A proline, followed by a leucine in the same loop, marks this site on a glutaredoxin from Kyanoviridae. The binder is a helical miniprotein of 93 residues.

Target sequence: MQNNMDIVMYSIPGCKYCLHAKELFRRAKVDYEHYVVGKDLTKTDLLEKYPLAHGYPYIVIDGEPIVGGLVETAKLFVQKGLVSSKS

Starting binder: GISEKLKRRFRKIMSSRSFQKELAAQLKGMSEKEAKKFMLEIFTRQFKILLKKDPKASSDALKSFEKKFDSFFEHFLKNGGFLDEAAFDILLN

The two are predicted to dock like this:
Amino acid sequence: MQNNMDIVMYSIPGCKYCLHAKELFRRAKVDYEHYVVGKDLTKTDLLEKYPLAHGYPYIVIDGEPIVGGLVETAKLFVQKGLVSSKS
Amino acid sequence: GISEKLKRRFRKIMSSRSFQKELAAQLKGMSEKEAKKFMLEIFTRQFKILLKKDPKASSDALKSFEKKFDSFFEHFLKNGGFLDEAAFDILLN
């Protein structure tokens, strides 16, 4: 069931695309956890779990990092019918 | 050296399906030289993170790791870009 995805987003303060990610999640009506690197955890904490983390927002769904981040997450949501390619 | 606990932690993280998928995506289009440099950077960084958590870690653990990296990378290439237990045996032992 697609509605039970475990979504985690890692961001930094002032993250430009993180508002777009939040809007995508709102439109898809999915819950997510949001952690801010430098406030909620360190970069080292993130890298310990996800050694290839780079770029923000860093999005993990069901324990799997989404290569391509926000753009690929949006494509996935369109493919799953959670959002329209036309807002 | 490093403890067996930290060797197991390193293996678990760096051999996971998600890590190998992410690694393959980032290596796409790289020459062997570029891939070797990138992997050396990432694997060394991860090894250093775990070394800080090992109270038994010695200063020569990193030198030993770096010395073995060339053999590890040659094995990785011969193994079709898959990180098996033998690869980590080369790198960590």
């Amino acid at each position: 069931m697609q509605n039970n995805m475990d979504i985690v987003m890692y961001s930094i303060p002032g993250c430009k695309y993180c508002l777009h990610a939040k809007e995508l999640f709102r439109r898809a009506k999915v819950d997510y956890e949001h952690y801010v690197v430098g406030k909620d955890l360190t970069k080292t904490d993130l890298l310990e779990k996800y050694p290839l983390a780079h770029g923000y927002p860093y999005i993990v769904i069901d324990g799997e990092p989404i290569v391509g981040g926000l753009v690929e997450t949006a494509k996935l949501f369109v493919q799953k019918g959670l959002v329209s390619s036309k807002s | 050296g490093i403890s067996e606990k930290l060797k197991r932690r390193f293996r678990k993280i760096m051999s996971s399906r998600s890590f190998q998928k992410e690694l393959a995506a980032q290596l796409k289009g790289m020459s062997e030289k570029e891939a070797k440099k990138f992997m050396l950077e990432i694997f060394t960084r991860q090894f250093k993170i775990l070394l800080k958590k090992d109270p038994k870690a010695s200063s020569d653990a990193l030198k030993s790791f770096e010395k073995k990296f060339d053999s590890f990378f040659e094995h990785f290439l011969k193994n079709g870009g898959f990180l098996d237990e033998a690869a980590f045996d080369i790198l960590l032992n």

The binder's first three helices gather around the target's Pro51 and Leu52. To one side lie the target's Thr44, Leu47 and Glu48, on a helix; to the other, Tyr58, Glu64, Pro65 and Val67. All structures and binding effects described here come from computation, not measurement. Each step makes mutations in the template, the best binder so far.

What does R45Q+Q46T+K68R do? In the binder's third helix, Arg45 rests on the target's Leu47 and hydrogen-bonds to the Pro51 backbone, while Gln46 touches Pro51 and bonds to the Glu48 backbone. Binder Lys68 makes no lasting contact.

Prediction: The trio is expected to enhance affinity and becomes the template. Gln45 keeps the arginine's contacts, whereas Thr46 only grazes the target's Leu47 and Pro51, and Arg68 stays clear. Binder Lys21 gains a salt bridge to target Glu64 and binder Leu50 meets Glu48, though binder Gln26 loses its bond to His54. No single mutation can be credited.

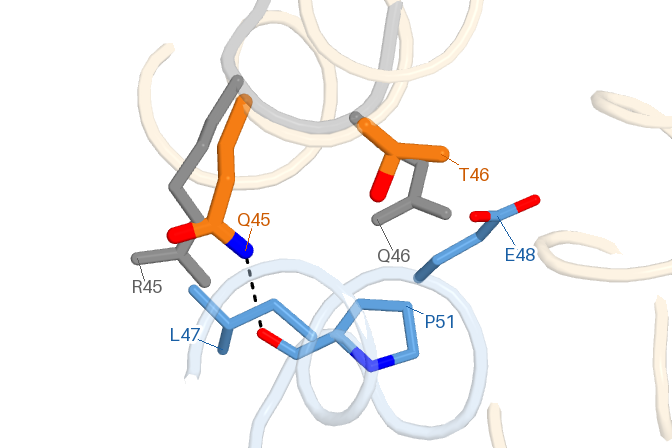
R45Q and Q46T near the target's Leu47, Glu48 and Pro51, with old side chains gray, new ones orange and target residues blue. Dashes in these pictures mark polar contacts in a single prediction; the description keeps to bonds found in a majority of the models.

What about I49N? Binder Ile49, also in the third helix, lies against the target's Thr44, Leu47 and Glu48.

Prediction: The effect is strongly negative, and the binder has no reliable placement. Asparagine is similar in size but polar, so this patch probably suits a nonpolar side chain like isoleucine's.

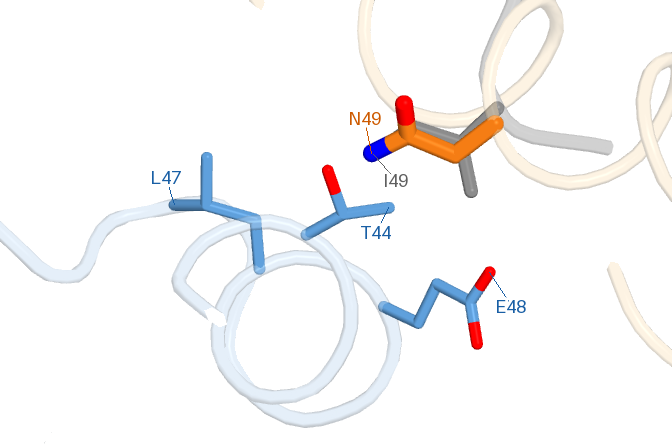
I49N beside the target's Thr44, Leu47 and Glu48.

How does E22N+Q45L+L50V+K53R fare? Glu22, in the binder's second helix, lies across the target's Leu52, Pro65 and Val67 and hydrogen-bonds to Tyr58. Binder Gln45 contacts Leu47 and the Pro51 backbone, while binder Leu50 and Lys53 both meet Glu48, the lysine through a salt bridge.

Prediction: This is a far poorer predicted binder, with an uncertain binding mode. Asparagine may be too short to reach the target's Tyr58, and a leucine side chain cannot hydrogen-bond, but the causes are not separated.

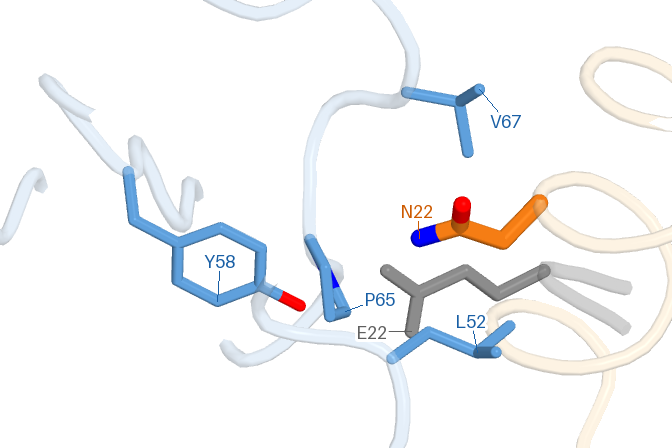
E22N with the target's Leu52, Tyr58, Pro65 and Val67.

What follows from F19V? Phe19, in the binder's second helix, covers the target's Pro51 and Leu52.

Prediction: The mutation is expected to reduce affinity sharply. Val19 reaches Pro51 but not Leu52, and binder Leu50 loses touch with target Glu48. A broad aromatic ring seems to cover this nonpolar loop better than a small branched side chain.

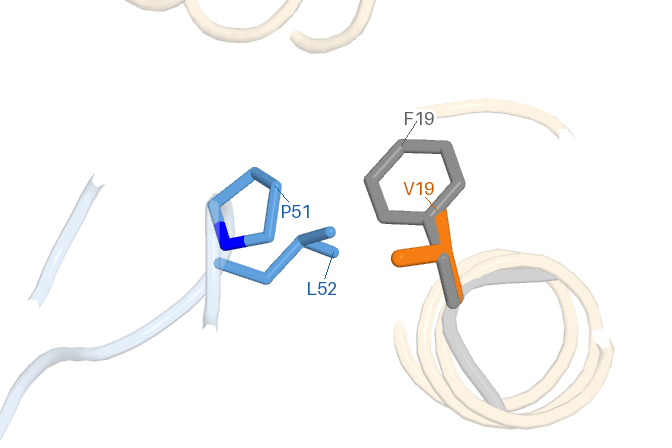
F19V at the target's Pro51 and Leu52.

Where does K21R+E22Y+I49L+L50M lead? Binder Lys21 pairs with target Glu64, and binder Glu22 bonds to Tyr58. The binder's Ile49 sits on the target helix, with its neighbor Leu50 against Glu48.

Prediction: The effect is large and negative, and no dependable complex emerges. Three of the mutations are chemically mild, which casts suspicion on the bulky tyrosine, although leucine's different branching could also matter.

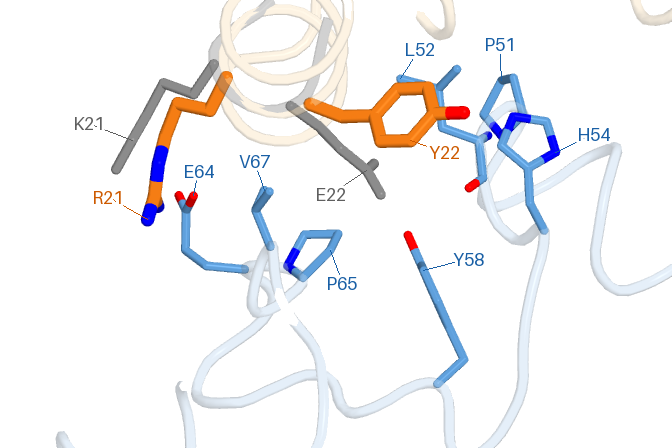
E22Y and K21R overlaid on the template's pose, near target residues including Leu52, Tyr58 and Glu64.

What is the effect of I13A+S18N+Q45M? Ile13, in the binder's first helix, touches the target's Pro51, and Ser18, in the second, touches Glu64. Binder Gln45 bonds to the Pro51 backbone.

Prediction: Affinity is expected to fall steeply, and the binder's position is unresolved. Alanine offers the proline less surface and methionine lacks glutamine's amide; either loss, or the larger Asn18, could contribute.

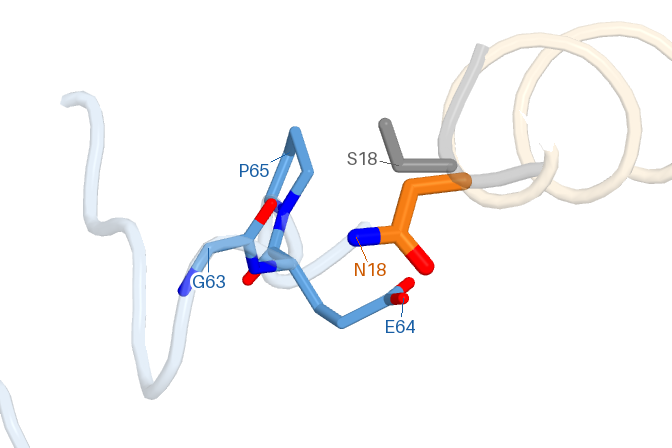
S18N superimposed on the template's pose, beside the target's Gly63, Glu64 and Pro65.

How about E22R+A25R+Q45E+L50S? The binder's Glu22 and Ala25 share the target's Val67, with Glu22 also bonded to Tyr58. Binder Gln45 and Leu50 lie against Leu47 and Glu48, respectively.

Prediction: The variant is a much poorer predicted binder and finds no convincing fit. Two long cations may crowd a largely nonpolar patch, and Glu45, unlike glutamine, cannot normally donate a hydrogen bond to a backbone carbonyl. Their separate costs are unknown.

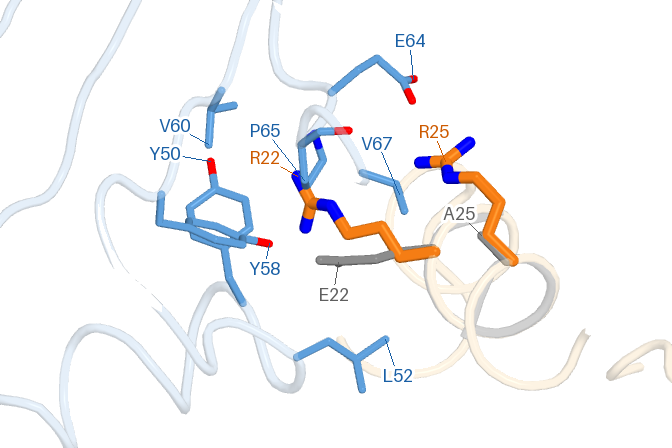
E22R and A25R placed on the template's pose, among target residues including Leu52, Tyr58, Pro65 and Val67.

What does T46V do? Thr46, in the binder's third helix, only brushes the target's Leu47 and Pro51.

Prediction: The effect is negative. Val46 settles against Pro51, while binder Leu50 loses its contact with target Glu48. Valine has nearly threonine's shape, so the hydroxyl may be useful at this edge, but the contacts do not show how.

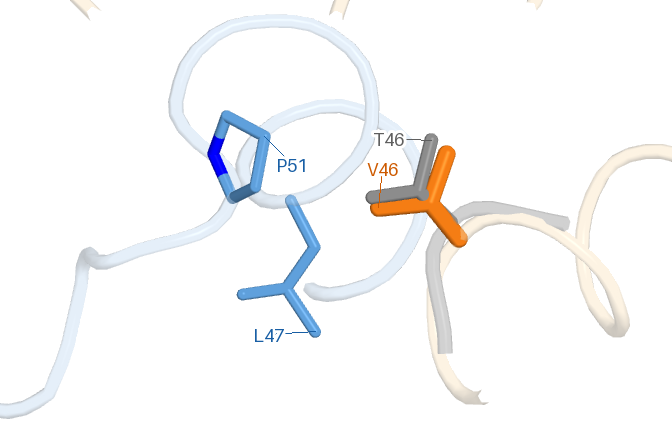
T46V next to the target's Leu47 and Pro51.

What comes of I13R? Binder Ile13 makes a nonpolar contact with the target's Pro51.

Prediction: This mutation is expected to reduce affinity greatly. Yet Arg13 touches the target's Glu48, Lys49 and Pro51 and bonds to the Glu48 backbone. Binder Gln26 also bonds to the Leu52 backbone and binder Ile42 reaches Pro51, while binder Leu50 leaves Glu48. These contacts do not explain the drop; partly burying a charge near the target's Lys49 may be costly.

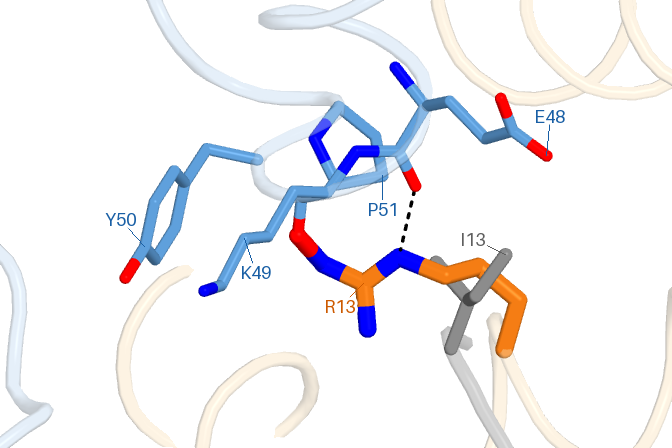
I13R with the target's Glu48, Lys49, Tyr50 and Pro51.

How does F19W+E22L+I49R turn out? Binder Phe19 covers the target's Pro51 and Leu52, binder Glu22 bonds to Tyr58, and binder Ile49 lies on Thr44, Leu47 and Glu48.

Prediction: The effect is heavily negative, leaving the docking in doubt. Tryptophan may be too large, leucine cannot bond to the tyrosine, and arginine brings charge to a packing position. Any of these might be responsible.

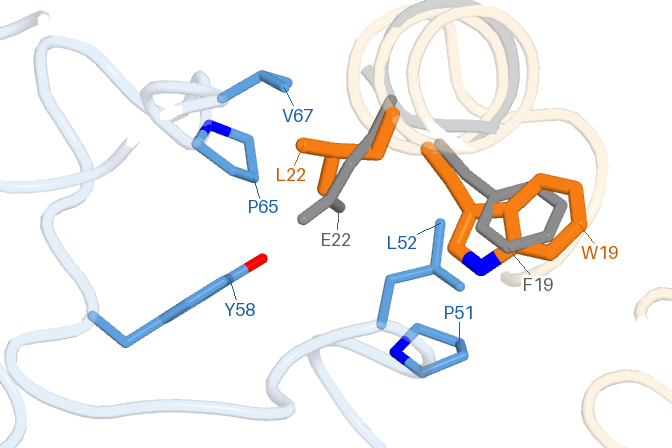
E22L and F19W overlaid on the template's pose, near the target's Pro51, Leu52, Tyr58, Pro65 and Val67.

What about R9S+F19L+L50A? Arg9, in the binder's first helix, forms a salt bridge with target Glu48, which binder Leu50 also touches. Binder Phe19 spans the target's Pro51 and Leu52.

Prediction: This is a far poorer predicted binder. Ser9 and Ala50 both fall short of the target, although Leu19 retains the phenylalanine's partners and binder Gln26 reaches target Val67. The lost Glu48 contacts are a plausible cause, as is the missing aromatic ring.

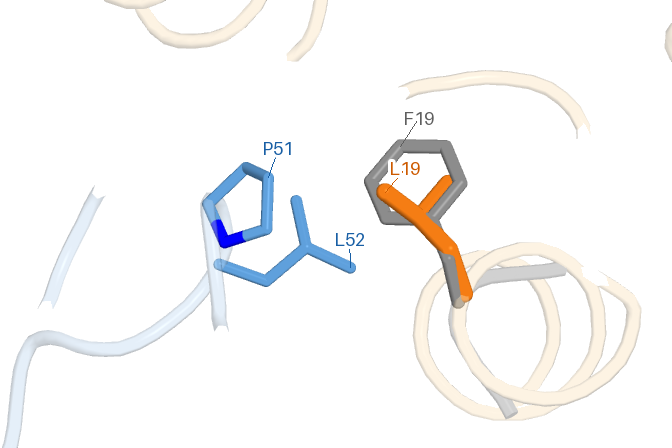
F19L against the target's Pro51 and Leu52.

What follows from I13K+S18R+F19Q+F38Q? The binder's Ile13, Phe19 and third-helix Phe38 together enclose the target's Pro51 and Leu52, while binder Ser18 touches Glu64.

Prediction: Affinity is expected to drop markedly, and no trustworthy arrangement is found. Much of the greasy lining around the loop turns polar at once, which probably outweighs any attraction between Arg18 and the target's Glu64.

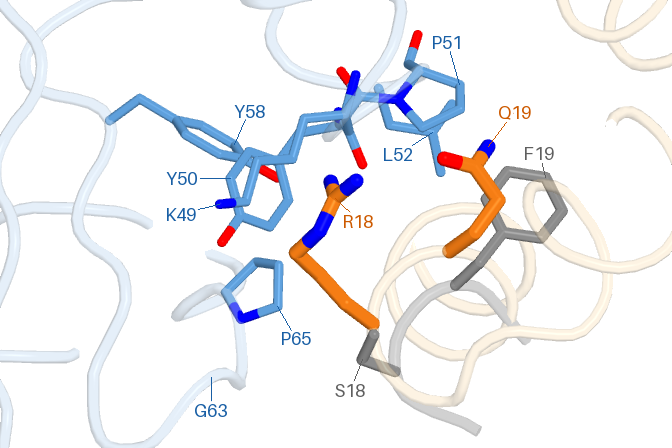
S18R and F19Q superimposed on the template's pose, with target residues including Pro51, Leu52, Gly63 and Pro65.

What is the effect of Q26R? Gln26, in the binder's second helix, makes only glancing contact with the target's Leu52.

Prediction: The mutation is expected to enhance affinity and joins the template. Arg26 lies along Leu52 and hydrogen-bonds to its backbone, and binder Gln45 gains a bond to target His54. The longer side chain probably helps by covering more of the leucine.

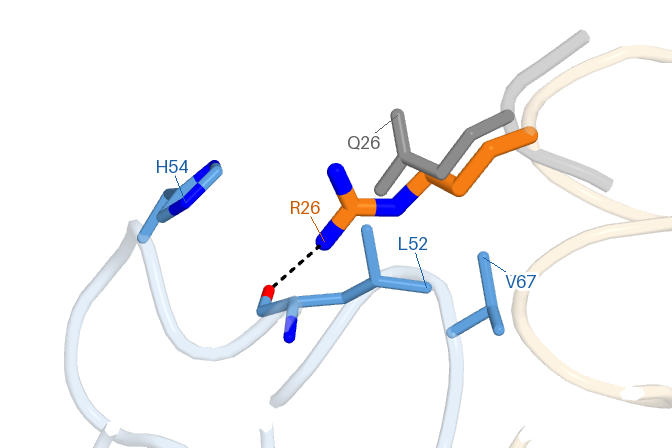
Q26R near the target's Leu52, His54 and Val67.

Where does R9L+I42Q+I49R lead? Binder Arg9 pairs with target Glu48. In the binder's third helix, Ile42 touches the target's Leu52 and Ile49 rests on Thr44, Leu47 and Glu48.

Prediction: The effect is strongly negative. Leu9 makes no lasting contact, Gln42 still touches Leu52, and Arg49 holds only Leu47, through packing and a backbone hydrogen bond. Binder Leu23 reaches Leu52, but binder Gln45 loses its hold on Leu47, Pro51 and His54. The grip around the target helix seems to loosen, though no one mutation can be blamed.

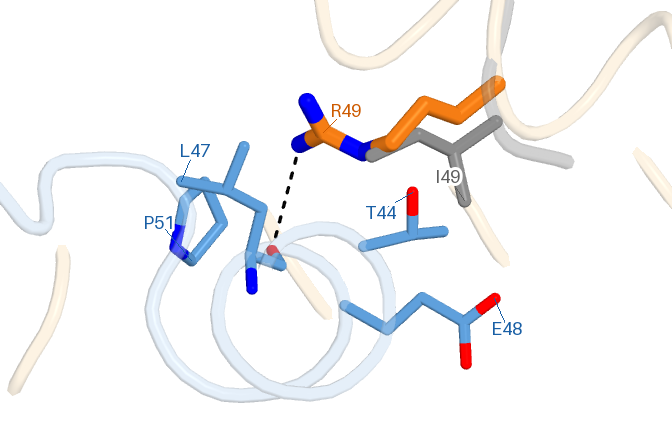
I49R with the target's Thr44, Leu47, Glu48 and Pro51.

What does E22I do? Binder Glu22 stretches over the target's Leu52, Pro65 and Val67 and bonds to Tyr58.

Prediction: The variant is a much poorer predicted binder, without a credible binding mode. This single mutation suggests that nonpolar packing is not enough here. Glutamate's reach and its carboxylate, which can accept the tyrosine's hydrogen bond, probably both count, consistent with the asparagine, tyrosine, arginine and leucine variants.

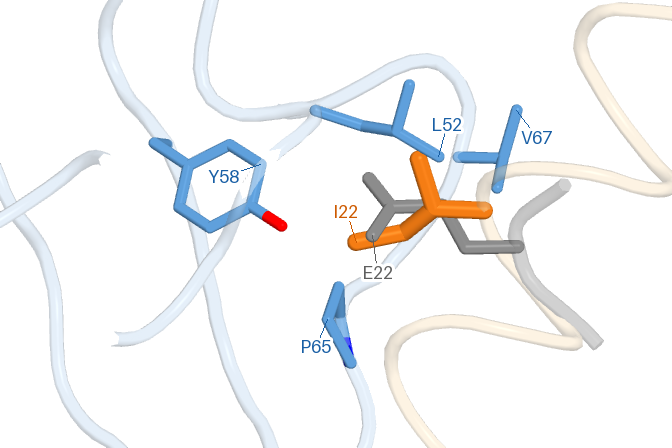
E22I placed on the template's pose, beside the target's Leu52, Tyr58, Pro65 and Val67.

How does S16E+K21R+R26Y+I90L fare? Binder Lys21 pairs with target Glu64, and binder Arg26 lies on Leu52 and bonds to its backbone. The binder's Ser16, in a loop, and Ile90, in the fifth helix, have no stable target contact.

Prediction: The effect is positive, and this becomes the template. Arg21 keeps the salt bridge, while Tyr26 gives up the backbone bond and covers the target's Leu52 and Val67. Glu16 and Leu90 stay off the interface, and binder Met14 leaves target Pro51. The ring's wider coverage is a plausible reason, but it is not tested alone.

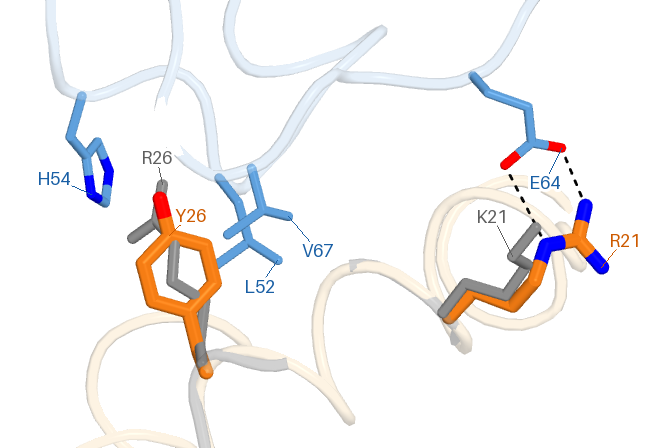
R26Y and K21R with the target's Leu52, His54, Glu64 and Val67.

This last template is the best design overall. It carries S16E+K21R+Q26Y+R45Q+Q46T+K68R+I90L relative to the start and is a far better predicted binder, with a confidently modelled interface.

Final binder: GISEKLKRRFRKIMSERSFQRELAAYLKGMSEKEAKKFMLEIFTQTFKILLKKDPKASSDALKSFEKRFDSFFEHFLKNGGFLDEAAFDLLLN

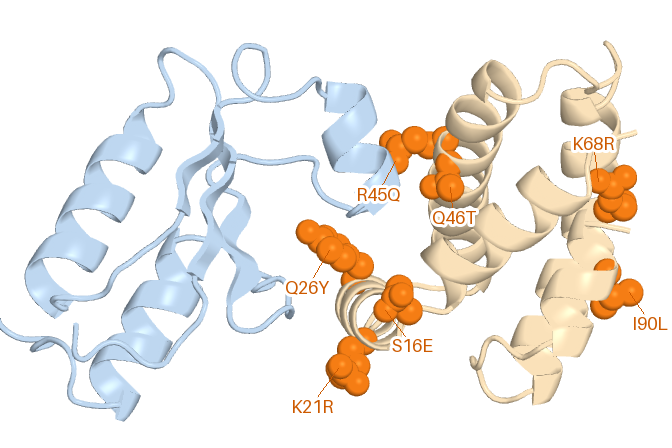
The final complex, with the target pale blue, the binder pale orange and side chains that differ from the start as orange spheres.

For this target, the predictions favor a nonpolar cradle around Pro51 and Leu52, built from the binder's Ile13, Phe19, Phe38 and Ile42. They favor glutamate at binder position 22, bonded to target Tyr58, and isoleucine at 49, against the target helix. Single mutations support positions 13, 19, 22 and 49 most directly. Binder position 26 does well with a large side chain that covers the target's Leu52, either arginine or the final tyrosine.

Around that core, the best design keeps a small binder Ala25 at target Val67, a Gln45 bonded to the Pro51 backbone, and threonine rather than valine at 46. Its Arg9 and Lys53 pair with target Glu48, and its Arg21 with Glu64, though these salt bridges are not tested singly. The predictions disfavor adding charge or polarity at binder positions 13 and 49, shrinking Phe19 and replacing Glu22.